The binder covered a largely helical surface of a bacterial gene transfer agent family protein, where aliphatic and aromatic side chains lay among several acidic ones. All structures and changes in binding described here came from computation, not experiment.

Target sequence: MMKTGQTRHICFDIGETQFPIRPKMALICQIEDEICGLPQLLQKLRGGEWTLCDLVTLVHIILAEEGASYDYYELGDHILAAGSSVYHEKVTAFIALCLGESFRKE

Starting nanobody (VHH) sequence: QVQLVETGGGLVQAGGSLRLSCATSGFTIRAAFAGWYRQAPGKERELVASIILEDYTHYADSVKGRFTISRDNAKNTISLEMNSLKPDDTAVYYCNIGIFFSPGETNWGQGTQVTVSS

A model of the two together, with the target as the first chain:
Amino acid sequence: MMKTGQTRHICFDIGETQFPIRPKMALICQIEDEICGLPQLLQKLRGGEWTLCDLVTLVHIILAEEGASYDYYELGDHILAAGSSVYHEKVTAFIALCLGESFRKE
Amino acid sequence: QVQLVETGGGLVQAGGSLRLSCATSGFTIRAAFAGWYRQAPGKERELVASIILEDYTHYADSVKGRFTISRDNAKNTISLEMNSLKPDDTAVYYCNIGIFFSPGETNWGQGTQVTVSS
């Protein structure tokens, strides 16, 4: 087993609770089953091909697969209050991490 | 492309019930949003019921308590159960699905006519 890079998880903060989310095949399969393949999803995230509801939905899927069940509208309100750009960056980084992109700086 | 086919409309007397069904184009597609809309002659199309994921529903005030939206992902269908129908519910009913991460890729079917006689 080999481990490389600096970052092995993306931390999602919902209120005072932190969720370190790691790439796991079960989570990846759930995302791909519900949305689309990760390379295409990354392109859509980077290219502006998404709505705020899509973003909230993707965060909801990720948290539910990790065992955290939030009301959809309450989660959405939190994301709006904390800043949707923050979660867009976190989700994009997570999908890129799943695809083996490195975020290390030299 | 996603194609939508609405069925289950018809003529019913006031107080009656109908169940509408919306089938997708045969793909297993999970929508972020699914909704039933209606359009009466001379009026704008209006949202009457919506469902996000499996559990989060919303209803127009005019149908709350009488209509129930549901989704069956195994059958790729979205249903609208309509009870206690009123003449004011007479309209063409359309379903629509917001596909995850595909904004602007919505298609309207031909709709299904619901006519409620007094």
């Amino acid at each position: 087993m080999m481990k490389t890079g600096q970052t092995r998880h993306i931390c999602f903060d919902i209120g005072e609770t932190q969720f370190p989310i790691r790439p796991k095949m079960a989570l990846i399969c759930q995302i791909e089953d519900e949305i689309c393949g990760l390379p295409q999803l990354l392109q859509k995230l980077r290219g502006g091909e998404w709505t705020l509801c899509d973003l909230v939905t993707l965060v909801h899927i990720i948290l539910a697969e990790e065992g955290a069940s939030y009301d959809y509208y309450e989660l959405g309100d939190h994301i709006l209050a904390a800043g949707s750009s923050v979660y867009h960056e976190k989700v994009t980084a997570f999908i890129a991490l799943c695809l083996g992109e490195s975020f290390r700086k030299e | 492309q996603v194609q939508l086919v609405e069925t289950g409309g018809g003529l019913v007397q006031a107080g009656g019930s109908l169940r509408l069904s919306c089938a997708t184009s045969g793909f297993t597609i999970r929508a972020a949003f699914a909704g039933w809309y209606r359009q009466a002659p001379g009026k704008e199309r209006e949202l009457v019921a919506s469902i996000i994921l499996e559990d989060y529903t919303h209803y127009a005030d005019s149908v709350k308590g009488r209509f129930t939206i549901s989704r069956d992902n195994a059958k790729n269908t979205i249903s609208l159960e309509m009870n206690s129908l009123k003449p004011d519910d007479t309209a063409v009913y359309y379903c629509n699905i917001g596909i995850f991460f595909s904004p602007g890729e919505t298609n309207w079917g031909q709709g299904t006519q619901v006519t409620v006689s007094s």

Residues are numbered sequentially along each chain, not by an antibody scheme. In the starting model, binder F101 in CDR3 lay among target I35, L41, K44, L45, W50, D54 and L58, with backbone hydrogen bonds to K44 and D54. CDR2 rested against target H60, D71 and Y72, and R30 in CDR1 formed a salt bridge with target D33. All mutations were in the binder. Each trial was compared with the reference, the best design up to that point.

In trial 1, A31S+F100H was predicted to weaken binding greatly. A31 in CDR1 had made no stable contact, whereas F100 in CDR3 had rested against target I35 and T57. The more polar histidine may have fitted there less well, but the variant could not be placed reliably and its contacts were unknown.

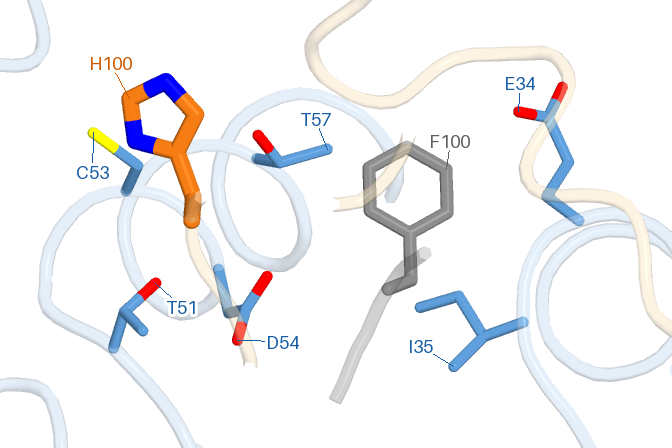
F100H overlaid on the reference pose near target I35, D54 and T57, with the old side chain gray, the new one orange and target residues blue. Throughout, dashed lines are the polar contacts of just the one model drawn; the text counts only contacts that most of the models share.

Trial 2, T28S+A31S+F100H, also made the modelled interaction much weaker. T28 in CDR1 had no lasting target contact, and trimming it to serine did not rescue the preceding pair. The binding mode remained uncertain.

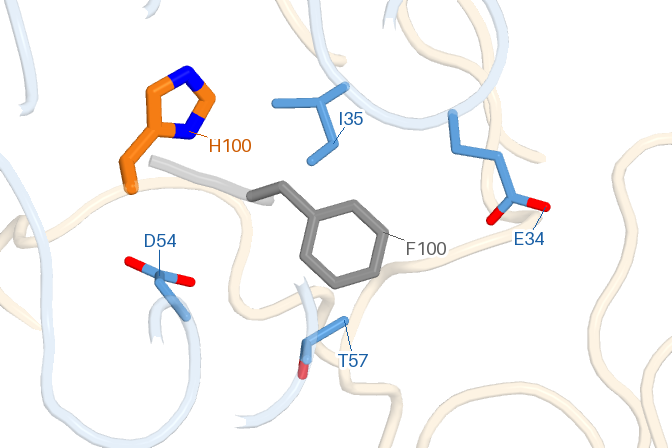
F100H overlaid on the reference pose beside target E34, I35, D54 and T57.

With L53H+F101I+S102W in trial 3, predicted binding was sharply reduced. L53 in CDR2 had touched target H60, and S102 had only grazed target K44 and E49. Isoleucine may have filled the hydrophobic pocket around F101 poorly, although three simultaneous changes and the absence of a dependable model left the cause open.

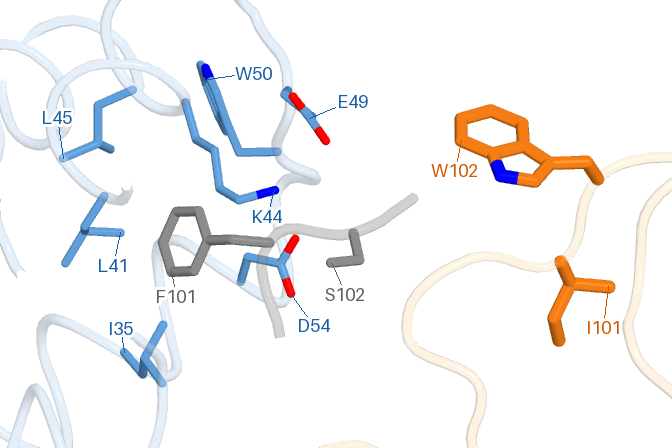
F101I and S102W overlaid on the reference pose among target L41, K44, L45, E49 and W50.

Trial 4 introduced L53Y+I99V+S102K, which was predicted to be highly damaging. It placed a bulky ring where leucine had met target H60 and altered two CDR3 residues at the fringe of the interface. No trustworthy complex emerged to show which change mattered.

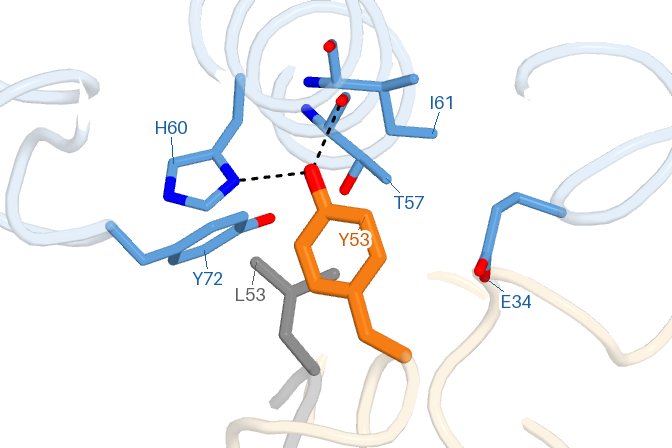
L53Y with target T57, H60, I61 and Y72.

In trial 5, T28S+A31S+I99R was predicted to improve binding. The new S31 hydrogen-bonded to the backbone of target D33, which the methyl group of alanine could not do. Neither S28 nor R99 made a stable contact, although arginine may have suited the acidic surroundings. Both serines had appeared in trial 2, so any benefit from them depended on the rest of the sequence. This variant became the reference.

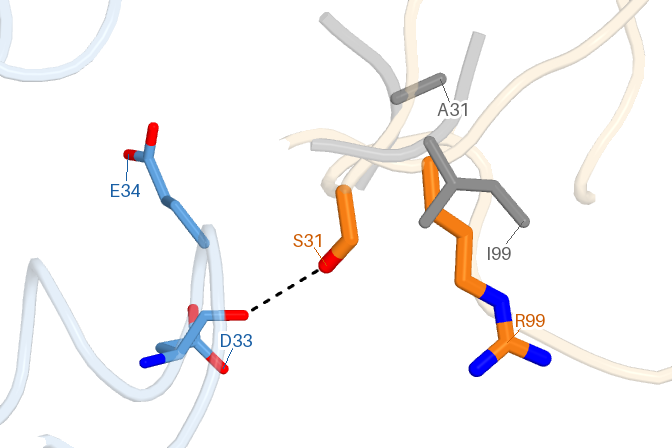
A31S and I99R with target D33 and E34.

The modelled interaction got weaker in trial 6, with F33R+F100H+P103G. Binder residue 33 in CDR1 lost its contact with target C53, and G103 in CDR3 only brushed target E49, where proline had packed. H100 retained the contacts of phenylalanine with target I35 and T57 but found no hydrogen-bond partner. Elsewhere, binder Y56 reached target Y73, while binder L53 left target I61.

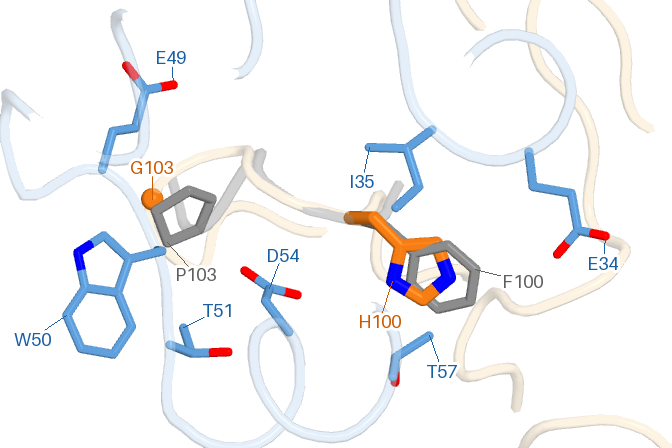
F100H and P103G with target I35, E49, W50 and T57.

Trial 7, S31A+F33R+F100P, left predicted binding essentially unchanged. R33 formed a salt bridge with target D54, and P100 kept target I35 but lost T57. Binder residues 31 and 30 gave up their hydrogen bond and salt bridge to target D33, and binder Y56 lost a hydrogen bond to target H60. Gains and losses may have cancelled, and the reference was retained.

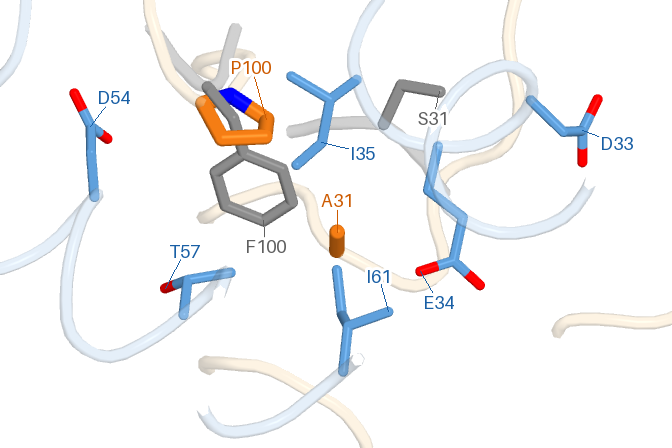
F100P and S31A with target D33, E34, I35 and T57.

H58S+F100H, in trial 8, was predicted to impair binding severely. It removed the CDR2 imidazole that had rested against target Y73 and again put histidine in place of the phenyl ring beside target I35. The position of the variant on the target was too uncertain to interpret.

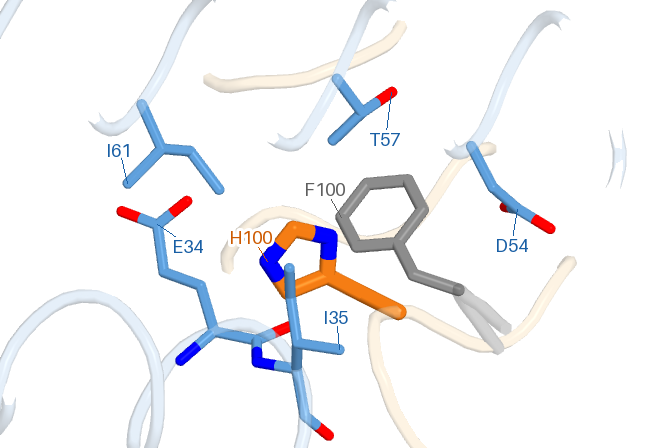
F100H overlaid on the reference pose near target I35, D54, T57 and I61.

In trial 9, F33W+F100P+F101Y made the modelled interaction far weaker, and no reliable complex was obtained. Because P100 had been tolerated in trial 7, suspicion fell on the larger ring near target C53 or on the hydroxyl added at position 101. Burying a hydroxyl among leucines would be costly, but neither change was tested alone.

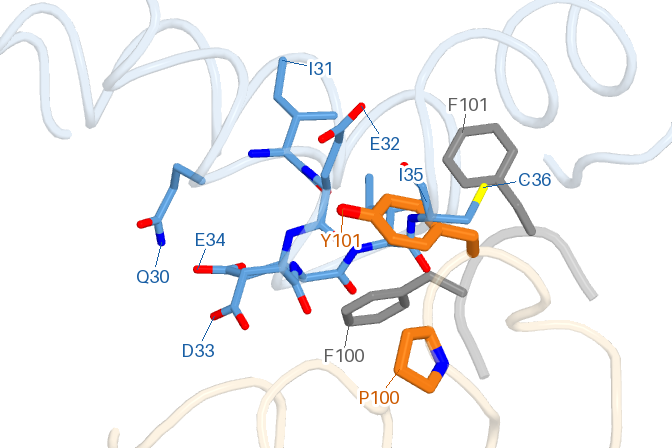
F101Y and F100P overlaid on the reference pose near target D33, E34, I35 and C36.

Trial 10, F33R+P103G, was predicted to be advantageous. The contacts did not explain this: R33 had no stable partner, G103 scarcely reached target E49, and binder F100 lost target I35. Added positive charge near an acidic surface, or a more flexible CDR3, may have helped. Trial 6 had differed only by F100H, so histidine was unfavorable in that background. The pair was carried into the new reference.

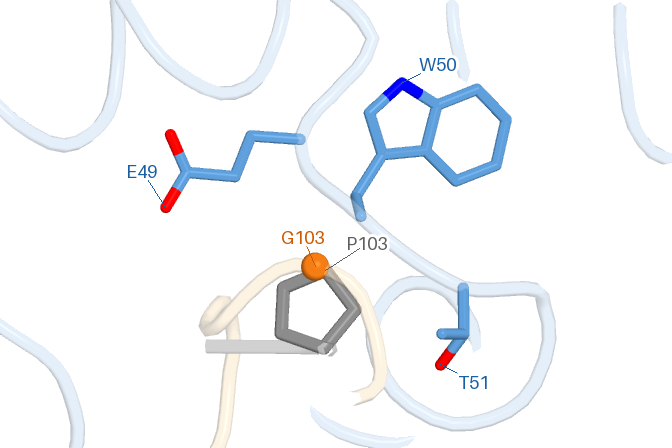
P103G with target E49, W50 and T51.

Predicted binding was reduced by L53I+H58S+G103P in trial 11. L53 had by then spanned target T57, H60, I61 and Y72, whereas the β-branched isoleucine reached only T57 and H60. Binder S31 also lost a hydrogen bond to the backbone of target E34. S58 still touched target Y73 and P103 regained target E49 and W50, apparently without offsetting the losses.

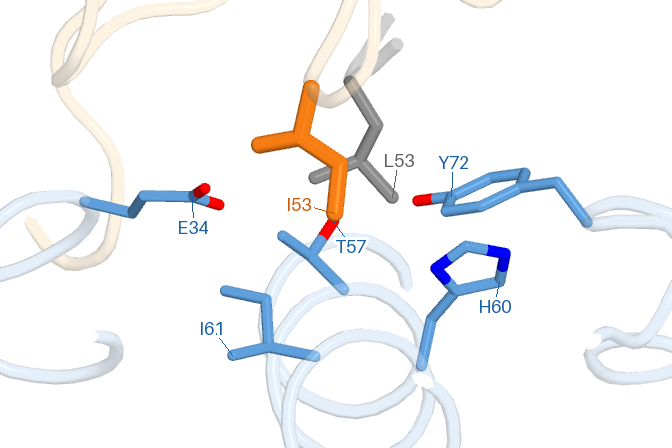
L53I with target T57, H60, I61 and Y72.

Trial 12 combined F100H+E105A and was predicted to weaken binding substantially. H100 touched target I35 and T57 and hydrogen-bonded to target D54, while CDR3 position 105 had no stable contact before or after. These contacts did not account for the decline, and the new hydrogen bond was evidently not sufficient for a gain.

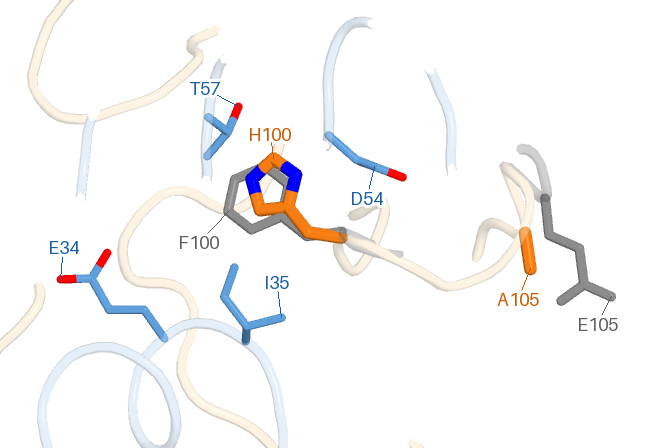
F100H and E105A with target E34, I35, D54 and T57.

With E54G+H58S+F100H in trial 13, the modelled interaction got much stronger. The binder shifted, and H100 settled against target C53, D54 and T57, hydrogen-bonding to the latter two as phenylalanine could not. Binder S28 now met target D33 and E34 and formed a main-chain hydrogen bond with D33. These gains came despite the loss of binder contacts from residue 58 to Y73, from L53 to T57 and I61, and from S31 to the E34 backbone.

Binder residue 54 in CDR2 had no stable contact in either form, but glycine removed a negative charge and may have let the loop adjust. The other two mutations had fared poorly in trial 8, which also lacked R33 and G103, so the gain seemed to depend on the combination. This variant became the reference.

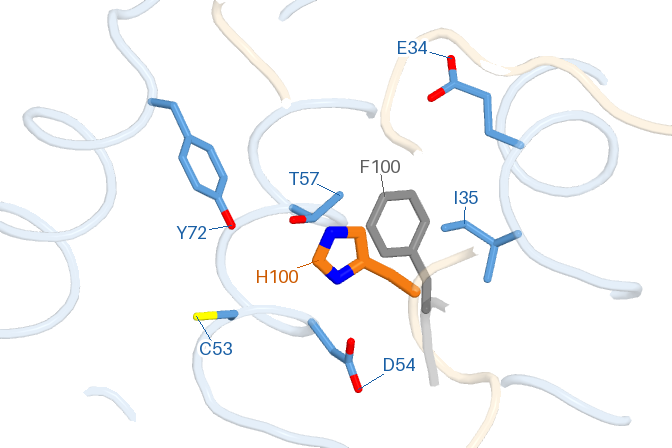
F100H with target I35, C53, D54 and T57.

In trial 14, R99P+H100F+S102G was predicted to be strongly damaging. Proline removed the hydrogen bond that R99 now made to the backbone of target I35. F100 touched only target T57, without the hydrogen bonds of histidine, and position 102 remained out of contact. The binder moved again, restoring the salt bridge from its R30 to target D33 but detaching its S28. The loss of polar anchors was a plausible cause.

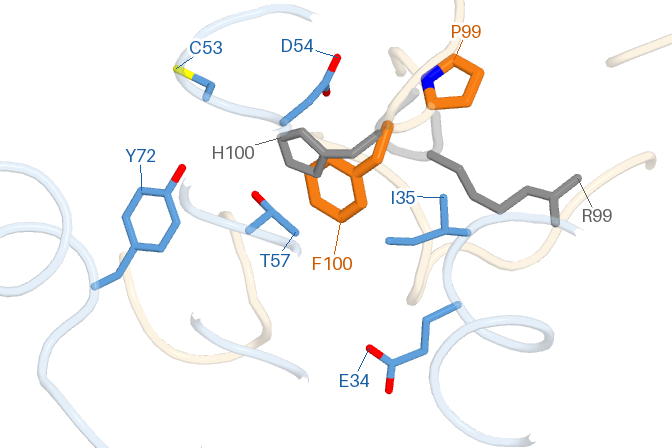
H100F and R99P with target I35, C53, D54 and T57.

S31F+L53F+R99Q greatly reduced predicted binding in trial 15. F31 exchanged a hydrogen bond to target E34 for broader packing, F53 kept target Y72 but lost H60, and the shorter, neutral Q99 no longer bonded to the backbone of target I35. Binder S28 traded target D33 for a hydrogen bond to E34, and binder I52 left target Y72. The larger rings may have disturbed the fit of both CDR1 and CDR2.

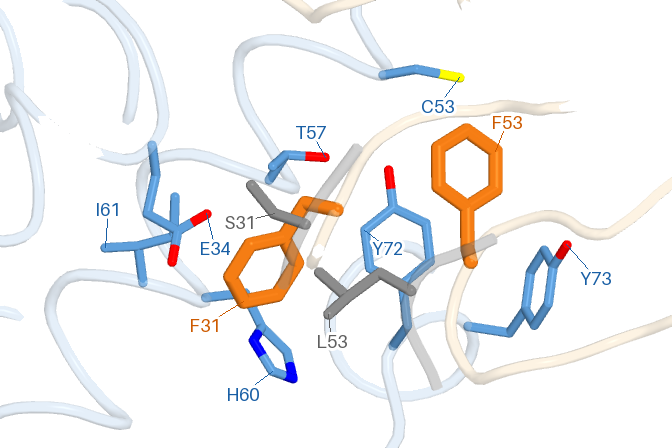
S31F and L53F with target E34, T57, H60, I61 and Y72.

Trial 16, I52L+H100Y, was predicted to impair binding markedly. Y100 touched the same target residues as histidine but made neither of its hydrogen bonds, suggesting that an aromatic ring alone was insufficient in this pose. In CDR2, L52 lost target Y72 and only skimmed Y73, while binder Y56 lost its packing and hydrogen bond with target D71.

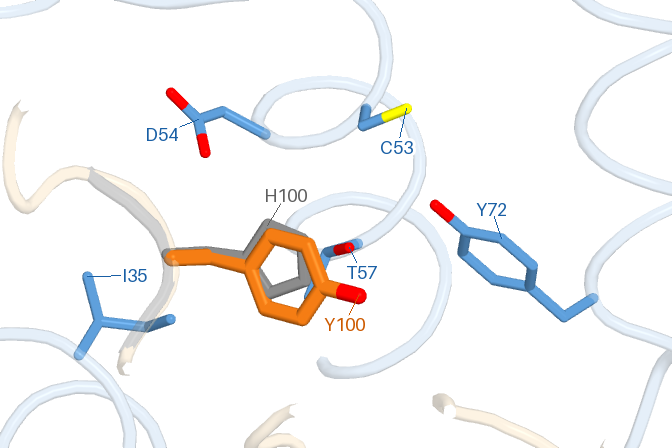
H100Y with target C53, D54, T57 and Y72.

The best design overall was that of trial 13, carrying T28S+A31S+F33R+E54G+H58S+I99R+F100H+P103G. Its interface was modelled with confidence, and its predicted binding was far stronger than that of the starting nanobody.

Final sequence: QVQLVETGGGLVQAGGSLRLSCATSGFSIRSARAGWYRQAPGKERELVASIILGDYTSYADSVKGRFTISRDNAKNTISLEMNSLKPDDTAVYYCNIGRHFSGGETNWGQGTQVTVSS

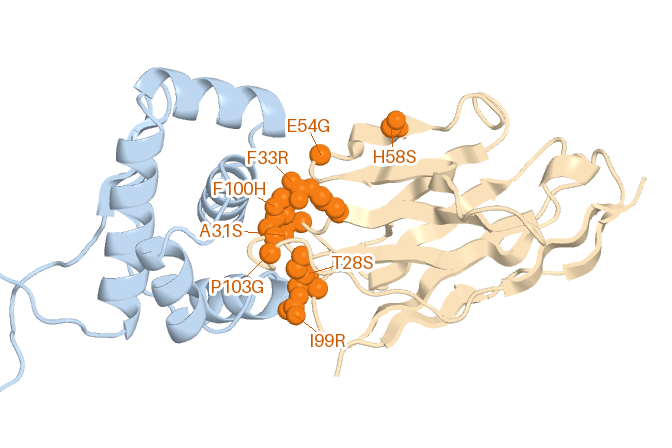
The final complex, with the target pale blue, the binder pale orange and side chains that differ from the start as orange spheres.

The predictions favored a hydrophobic anchor flanked by polar contacts. Binder F101 occupied the pocket formed by target I35, L41, L45, W50 and L58, and both variants that replaced it fared poorly, albeit with other mutations present. Beside it, binder H100 bonded to target D54 and T57, and binder R99 to the I35 backbone. Histidine was favored only in the shifted pose reached with G54 and S58 on a background containing R33 and G103.

The acidic edge at target D33 and E34 suited small hydrogen-bonding residues at binder positions 28 and 31, together with the positive charge of R30. The patch around target H60, D71, Y72 and Y73 suited aliphatic I52 and L53 and the ring and hydroxyl of Y56. On the evidence of combined mutations, the predictions favored preserving F101, avoiding bulky rings at positions 31 and 53, keeping the branching of residues 52 and 53, and retaining the hydrogen-bonding side chains at 99 and 100 once the shifted pose was in place.